Engineer: A phenylalanine stands out at this site, an oily ring on a surface rich in arginines and acids. It belongs to an O-acyltransferase WSD1-like N-terminal domain-containing protein from Actinomycetota.

The target, possibly one domain of the protein, is: MPAERLTALDASFLYLEKPGVHMHVAGLSIFGPREDGTHLTYDDVERVVEARLRLAPRLRRKLLAVPGNISRPVWVDDDRFDLDFHLRRASVPSPGGRFELERAAGRVLSRPLDRTKPLWELYVFEDLAEDRTAVLLKLHHAMADGIGG

The starting antibody Fv is: VH: DVQLQESGPSLVKPSQTLSLTCSVTGDSIADNQNSWIRKFPGNRLEYMGYVDEDGLLNYNPSLKSRISITRDTSKNQYYLDLNSVTTEDTATYYCANLQKDYWGQGTLVTVSA VL: DIVLTQSPATLSVTPGNSVSLSCRASQSVIDYLHWYQQKSHESPRLLIKAASTLMSGIPSRFSGSGSGTDFTLSINSVETEDFGMYFCQQDRKTPYTFGGGTKLEIK

In silico complex, binder last:
């Protein structure tokens, strides 16, 4: 894949990022069990994400700083892309209610994304109370603007 | 210089809970993925689970109904509870950080009546 | 779960000879396959990460190769301190898994 130059607007979001202040776009979705008693699983989410990765190759790209900072960073392919780094199976502490989920989400969102990887993480929480599943998307503004939000 | 040290009982009776502590010095558990791994007689290793830097848990599904991993970042310690043990849980238990290749010395826990 | 099958289970070798240890995965782990050594009464020690990357401080007689499902750890000119257990480990997918091990022993 040829390198793609980061736009000036996207670069400004990266420059504003500081310890304890992050330019993330986040979404938390909570799913109950289906009528047949099944529920959304990590494997279900993995299949959807794998299908969509083929349609959105930018999700496999990472930022590379230009030597000497003579221009804005560029998007390059991550030749070591690992879906299991980005799509994570996790549990929250017992009892796994709304309080525990919200605290876990807050801690995840306060940690900066790894700048050496594509700037997104997706968490699947399978062991929630009331047989629920949650999906948390953590996406840097620079990545979100590039893919149309 | 990073050290991990397991502590806890060396003998547990069947149906009881096995409880171990990992004490960490030289690195913060709040910045790391903190794992438990066990080695059975016969040299089989099993990855049990971890608690990560965000307090998130990942358990081996074979243990999910019985395992609990917790941490106390103020003491820089993390813990393993394994409920309803049987003699098949006899193993050497390690705390470890696989990403940085730090391991405790291991502690043998025997489950016997 | 991804099953890692190591062969042979036991490998007897005279010091100075070279050996190869095999690890086969039940599904592709790409290069997320790591090799550990464990000597008696010691904790495991990482030798090779990501199939072929030799860890700092590990003798150059150790090397790793392979990708996908078939991996090899090679030891050129085995020394007496190399005897012990060798495990492969994958972290491509949770639960992370270890192979059953190969015992390297003196012939």
């Amino acid at each position: 894949m040829p390198a793609e130059r980061l736009t000036a607007l996207d670069a400004s979001f990266l420059y504003l990022e500081k310890p304890g202040v992050h330019m993330h776009v986040a979404g938390l979705s909570i799913f109950g069990p289906r009528e047949d008693g099944t529920h959304l699983t990590y494997d279900d989410v993995e299949r959807v994400v794998e299908a969509r990765l083929r349609l959105a190759p930018r999700l496999r790209r990472k930022l590379l700083a230009v030597p000497g900072n003579i221009s804005r960073p560029v998007w390059v392919d991550d030749d070591r892309f690992d879906l299991d780094f980005h799509l994570r199976r996790a549990s929250v502490p017992s009892p796994g209610g709304r309080f525990e989920l919200e605290r876990a989400a807050g801690r995840v969102l306060s940690r900066p994304l790894d700048r050496t990887k594509p700037l997104w993480e997706l968490y699947v929480f399978e062991d929630l109370a009331e047989d629920r599943t949650a999906v948390l998307l953590k996406l840097h503004h620079a990545m979100a603007d590039g893919i149309g939000g | 210089d990073v050290q991990l040290q397991e502590s806890g009982p060396s003998l547990v009776k069947p149906s009881q809970t096995l409880s171990l502590t990992c004490s960490v010095t030289g690195d913060s558990i709040a910045d790391n993925q903190n794992s438990w791994i066990r080695k059975f007689p016969g040299n089989r290793l099993e990855y049990m689970g971890y608690v990560d830097e965000d307090g998130l848990l990942n358990y081996n599904p074979s243990l999910k109904s019985r395992i609990s991993i917790t941490r106390d970042t103020s003491k820089n310690q993390y813990y393993l509870d394994l409920n309803s043990v049987t003699t098949e849980d006899t193993a050497t238990y390690y705390c470890a950080n696989l990403q940085k290749d730090y391991w405790g010395q291991g502690t043998l826990v025997t489950v016997s009546a | 779960d991804i099953v890692l099958t190591q062969s042979p289970a036991t490998l007897s070798v005279t010091p100075g000879n070279s050996v190869s240890l095999s690890c086969r995965a039940s599904q592709s782990v790409i290069d997320y396959l790591h090799w550990y050594q464990q000597k008696s009464h010691e904790s495991p020690r990482l030798l090779i990460k990501a199939a072929s990357t030799l860890m700092s401080g590990i003798p150059s007689r150790f090397s790793g190769s392979g990708s996908g499902t078939d991996f090899t750890l090679s030891i050129n000119s085995v020394e007496t301190e190399d005897f012990g257990m060798y495990f492969c480990q994958q972290d491509r997918k949770t639960p992370y898994t270890f192979g059953g091990g190969t015992k390297l022993e003196i012939k």

Analyst: All structures and outcomes here are computed, and none is measured. Numbering runs sequentially along each chain. Binder residues carry VH or VL, and the rest are the target's.

Engineer: What do VL Y32E in CDR-L1 and VL R92Y in CDR-L3 do?

Analyst: They are predicted to improve binding, and this mutant becomes the incumbent. The starting Fv has no reliable placement, whereas this one settles on the target. The new side chains hardly explain why: VL Glu32 lies near the similarly charged Asp82, and VL Tyr92 only grazes Asp84.

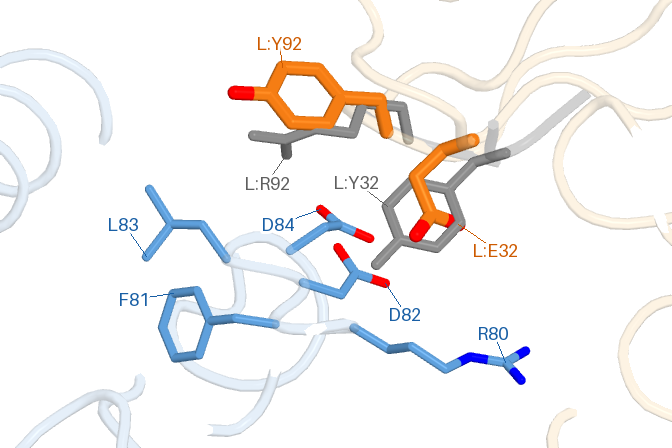
VL Y32E and R92Y near Asp82 and Asp84, with old side chains gray, new ones orange and target residues blue. The close-ups each come from a single predicted structure, whose polar contacts are dashed; the discussion ignores those that don't recur across predictions.

Engineer: And VH D52E in CDR-H2, with the reversion VL E32Y?

Analyst: Predicted affinity falls sharply, and the placement becomes unreliable. VH Asp52 only brushes Arg88 in the incumbent, and removing VL Glu32 should ease repulsion from Asp82, so the contacts offer no clear cause.

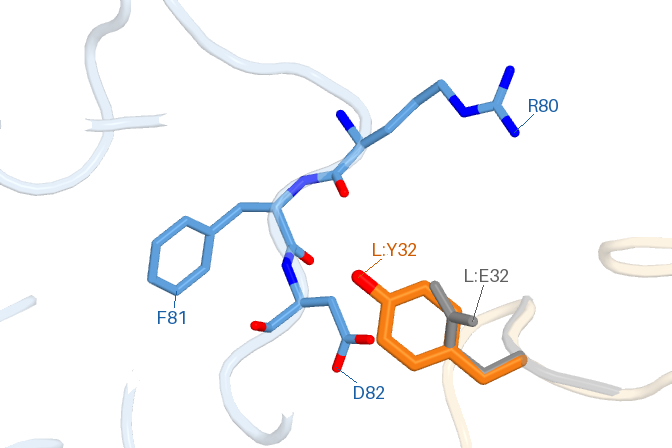
VL E32Y overlaid on the incumbent's pose, near Arg80, Phe81 and Asp82.

Engineer: What about VH L56R in CDR-H2, with VL Y92W?

Analyst: The pair is predicted to impair binding greatly, leaving no dependable pose. VH Leu56 nestles against Ala90, Val108, Tyr123 and that phenylalanine, Phe125. A charged arginine probably suits this hydrophobic patch poorly, though the bulkier tryptophan may contribute.

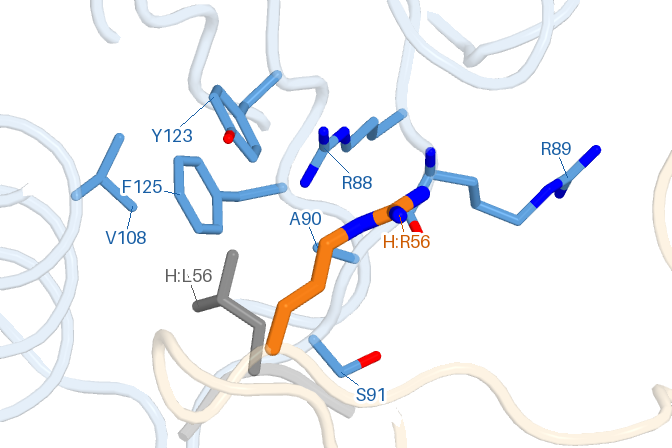
VH L56R overlaid on the incumbent's pose, among Ala90, Val108, Tyr123 and Phe125.

Engineer: How does VH E53Q in CDR-H2 fare with VL E32H and, in CDR-L3, VL P95K?

Analyst: Predicted affinity rises greatly, and all three are carried forward. VL His32 hydrogen-bonds to Asp82 and rests against Asp84, plausibly turning repulsion into attraction. VL Tyr92 and the VL Lys93 backbone also engage Asp84, and that lysine meets Tyr42.

There are apparent costs. VH Gln53 still touches Arg111 but gives up the salt bridge, the previously uninvolved VL position 95 brings positive charge near Arg89, and hydrogen bonds from VH Asn58 and VL Tyr96 disappear. No single mutation can take the credit.

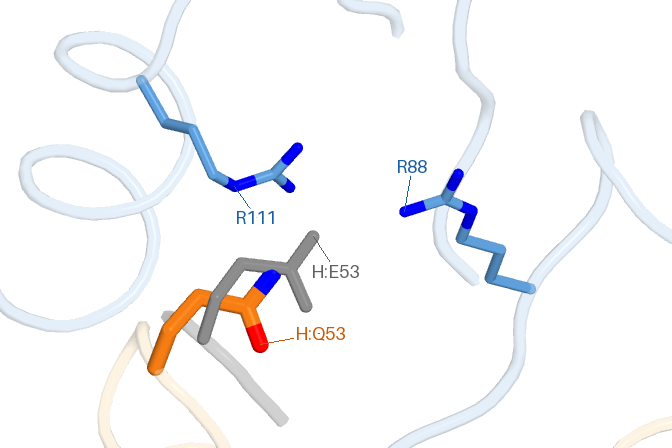
VH E53Q beside Arg88 and Arg111.

Engineer: What follows from VL Y92R and T94N, both in CDR-L3?

Analyst: They are predicted to improve binding, giving a new incumbent. The restored VL Arg92 lies against Asp84 as the tyrosine does, but adds salt bridges to it and Glu46. VL Asn94 exchanges threonine's packing against Arg89 for a hydrogen bond to its backbone, and VL Lys93 gains a salt bridge with Asp43. Positive charge seems to suit this acidic patch.

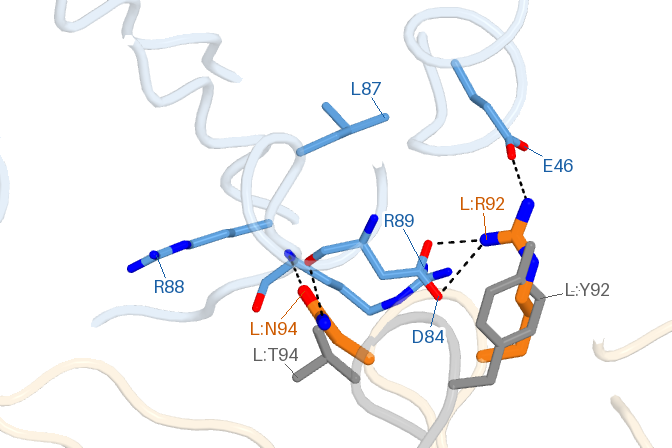
VL Y92R and T94N with Glu46, Asp84 and Arg89.

Engineer: And VH Y50G in CDR-H2, with VL K93S?

Analyst: Predicted affinity falls. VL Ser93 keeps the backbone hydrogen bonds and Tyr42 contact, but offers only a hydrogen bond to Glu46 in place of salt bridges to Asp43 and Glu46. Neighbouring VL Arg92 loses its bridges too. Lost charge pairing is a likelier cause than losing the faint touch of VH Tyr50 on Arg89.

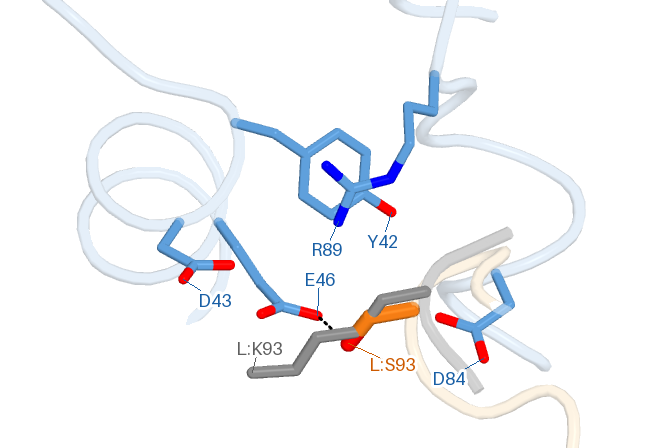
VL K93S with Tyr42, Asp43 and Glu46.

Engineer: What of VH G55L and L56N, with VL N94F?

Analyst: Modelled affinity drops steeply, and no trustworthy pose remains. Asparagine is probably too polar to replace VH Leu56 on the hydrophobic patch, and phenylalanine cannot reproduce the side-chain hydrogen bond of VL Asn94. VH Gly55 only skims Pro93 and Arg107, so the effect of leucine there is unclear.

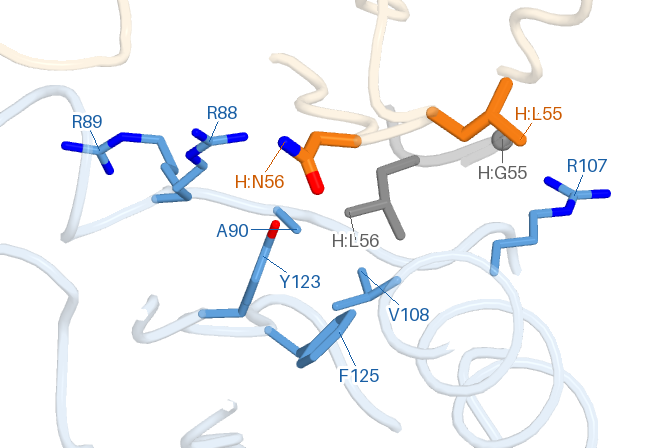
VH G55L and L56N with Arg107, Val108, Tyr123 and Phe125.

Engineer: Suppose the mutations are VH G55D and VL R92K?

Analyst: Predicted affinity is essentially unchanged, so the incumbent stays. VH Asp55 gains a salt bridge with Arg107, while VL Lys92 holds Asp84 but loses Glu46. VH Leu56 and Leu57 also shed some packing. Gains and losses may cancel.

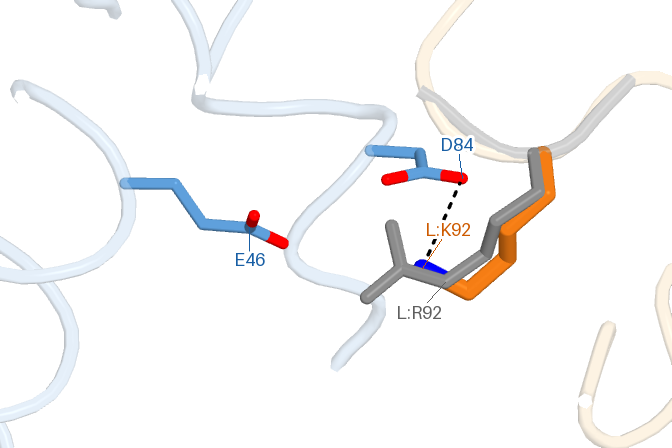
VL R92K beside Glu46 and Asp84.

Engineer: How about VH L57Y in CDR-H2 and VL D91M in CDR-L3?

Analyst: This mutant is predicted to impair binding. VH Tyr57 preserves leucine's contacts with Ser91 and Pro93, adding packing and a hydrogen bond at Val92. VL position 91 scarcely reaches Asp84 either way. The cost may be indirect, since VH Leu56 slips from Val108 and VL Lys93 sits less snugly against Glu46.

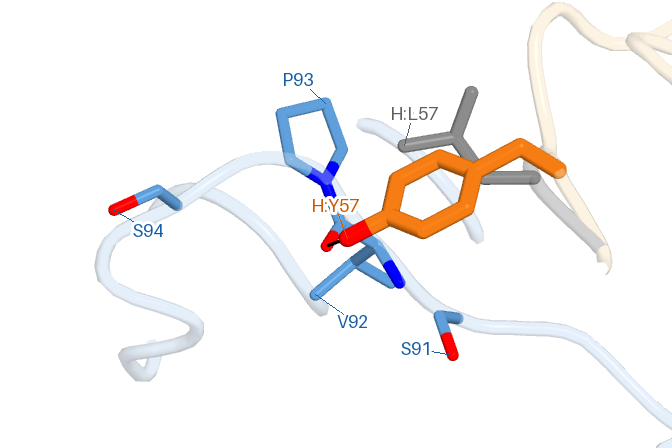
VH L57Y along Ser91, Val92 and Pro93.

Engineer: And VH D54M and L56Q in CDR-H2, with VL N94Q?

Analyst: Predicted affinity falls a long way, and the Fv has no convincing placement. Methionine cannot make the salt bridge between VH Asp54 and Arg111, glutamine puts a polar group where VH Leu56 sits, and the VL amide lengthens. Any of these could matter.

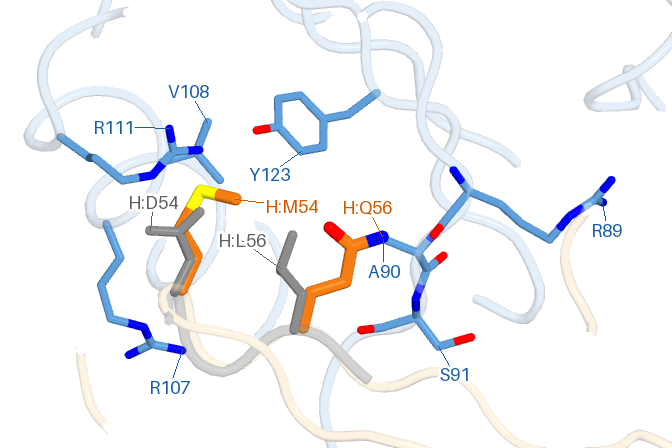
VH D54M and L56Q overlaid on the incumbent's pose, near Val108, Arg111 and Tyr123.

Engineer: What happens with VH D54Y and VL R92I?

Analyst: Together they are predicted to impair binding. VH Tyr54 still lies along Arg107, Val108 and Arg111, and although its salt bridge is gone, VH Asp31 now pairs with Arg111. No such compensation appears in VL, where Ile92 forfeits the bridges to Glu46 and Asp84, and VL Lys93 loses Asp43. That may be the greater cost.

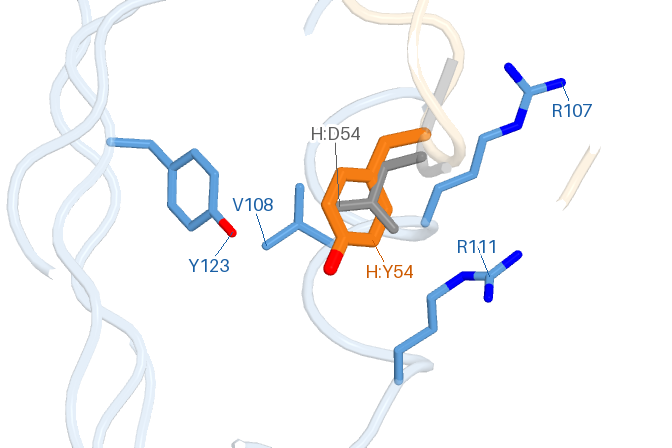
VH D54Y against Arg107, Val108 and Arg111.

Engineer: And VH D54S with VH L57F?

Analyst: Predicted affinity falls. VH Ser54 reduces the Arg111 salt bridge to a hydrogen bond, while VH Phe57 keeps leucine's contacts. VH Leu56 also leaves Tyr123, and VL His32 loses its bond to Asp82. New hydrogen bonds to the Leu87 and Arg89 backbones apparently do not compensate.

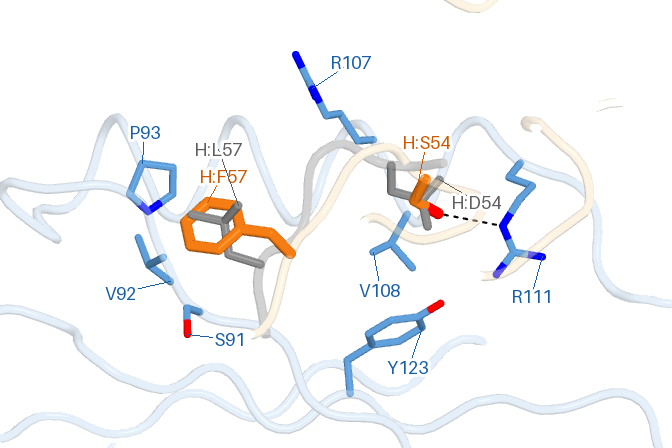
VH D54S and L57F with Ser91, Pro93 and Arg111.

Engineer: What about VH Q53E with VL N94Y and K95L?

Analyst: They are predicted to impair binding severely. VH Glu53 touches Arg111 without recovering its earlier salt bridge. Neither new VL residue holds a steady contact, so their hydrogen bonding and packing at Arg89 vanish, and VL His32 releases Asp82. Removing the positive charge near Arg89 seems insufficient to offset this.

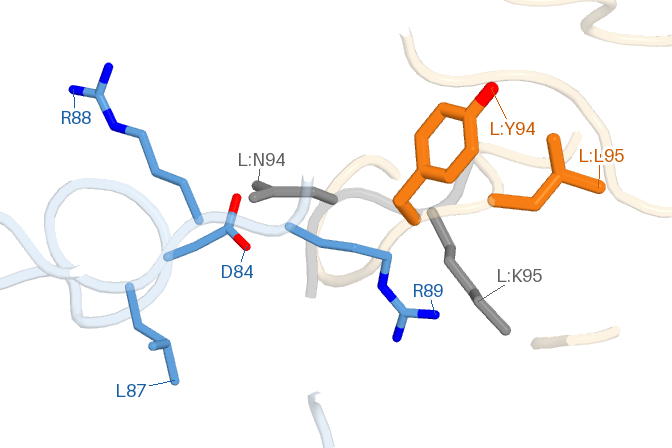
VL N94Y and K95L near Leu87, Arg88 and Arg89.

Engineer: How does VH D54Y do alongside VH G55I?

Analyst: Predicted affinity holds about level, and the incumbent remains. VH Asp31 again takes over the Arg111 salt bridge, while the VH Tyr54 backbone and VH Ile55 engage Arg107. VH Leu56 and Leu57 lose some packing. This points toward VL R92I as the problem in the earlier tyrosine mutant, unless VH Ile55 is compensating here.

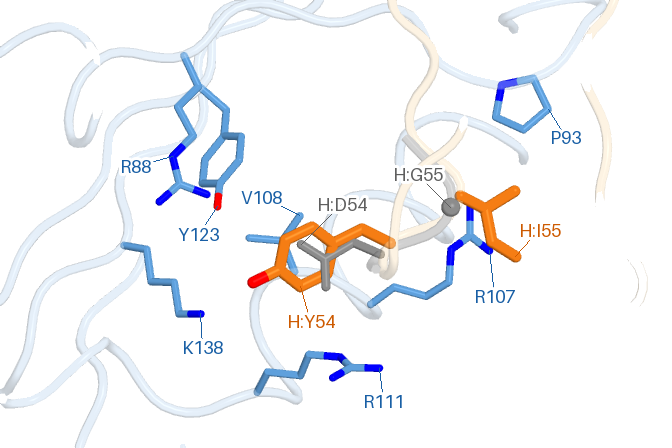
VH D54Y and G55I with Pro93, Arg107 and Arg111.

Engineer: And VH L57W with VL R92D?

Analyst: There is a large fall in predicted affinity. VL Asp92 faces Glu46 and Asp84 with negative charge, probably replacing attraction with repulsion. VH Trp57 retains Ser91 and Pro93 and reaches Val92, but VH Leu56 loses Val108 and Tyr123, so the damage may be shared.

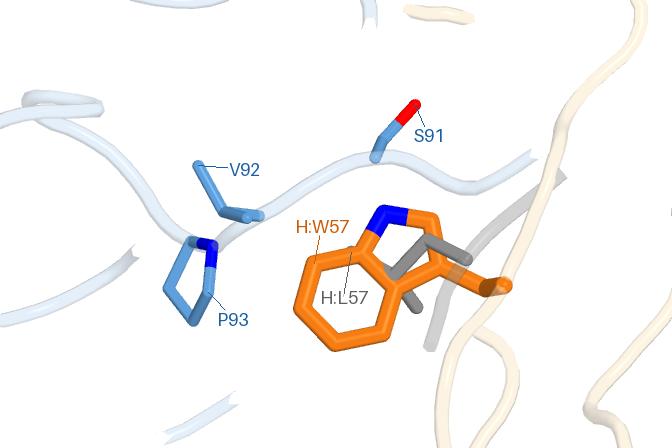
VH L57W beside Ser91, Val92 and Pro93.

Engineer: Which design comes out best overall?

Analyst: The one carrying VH E53Q and VL Y32H, T94N and P95K, with VL Arg92 back as it began. Its predicted binding is far better than the start's, and its interface is modelled with confidence.

Its sequence is: VH: DVQLQESGPSLVKPSQTLSLTCSVTGDSIADNQNSWIRKFPGNRLEYMGYVDQDGLLNYNPSLKSRISITRDTSKNQYYLDLNSVTTEDTATYYCANLQKDYWGQGTLVTVSA VL: DIVLTQSPATLSVTPGNSVSLSCRASQSVIDHLHWYQQKSHESPRLLIKAASTLMSGIPSRFSGSGSGTDFTLSINSVETEDFGMYFCQQDRKNKYTFGGGTKLEIK

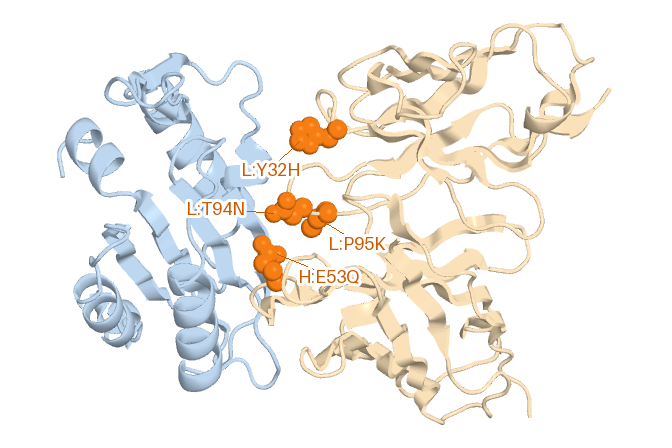
The final complex, with the target pale blue, the binder pale orange and side chains that differ from the start as orange spheres.

Engineer: So what does this target want from a binder?

Analyst: The predictions favor positive side chains at VL 92 and 93, facing Asp43, Glu46 and Asp84, and a hydrogen-bonding histidine at VL 32 beside Asp82 and Asp84. They favor a compact asparagine at VL 94 for the Arg89 backbone. VH Leu56 covers the hydrophobic patch around Phe125, VH Leu57 pairs backbone to backbone with Ser91, and VH Asp54 bridges to Arg111, though another acid may fill that role. Framework VH Lys64 adds a salt bridge to Asp127.

Because the mutations come in groups, each preference is an inference. The predictions argue against polar residues at VH 56, aromatics at VH 57, larger residues at VL 94, and removing or reversing the positive charge at VL 92 and 93.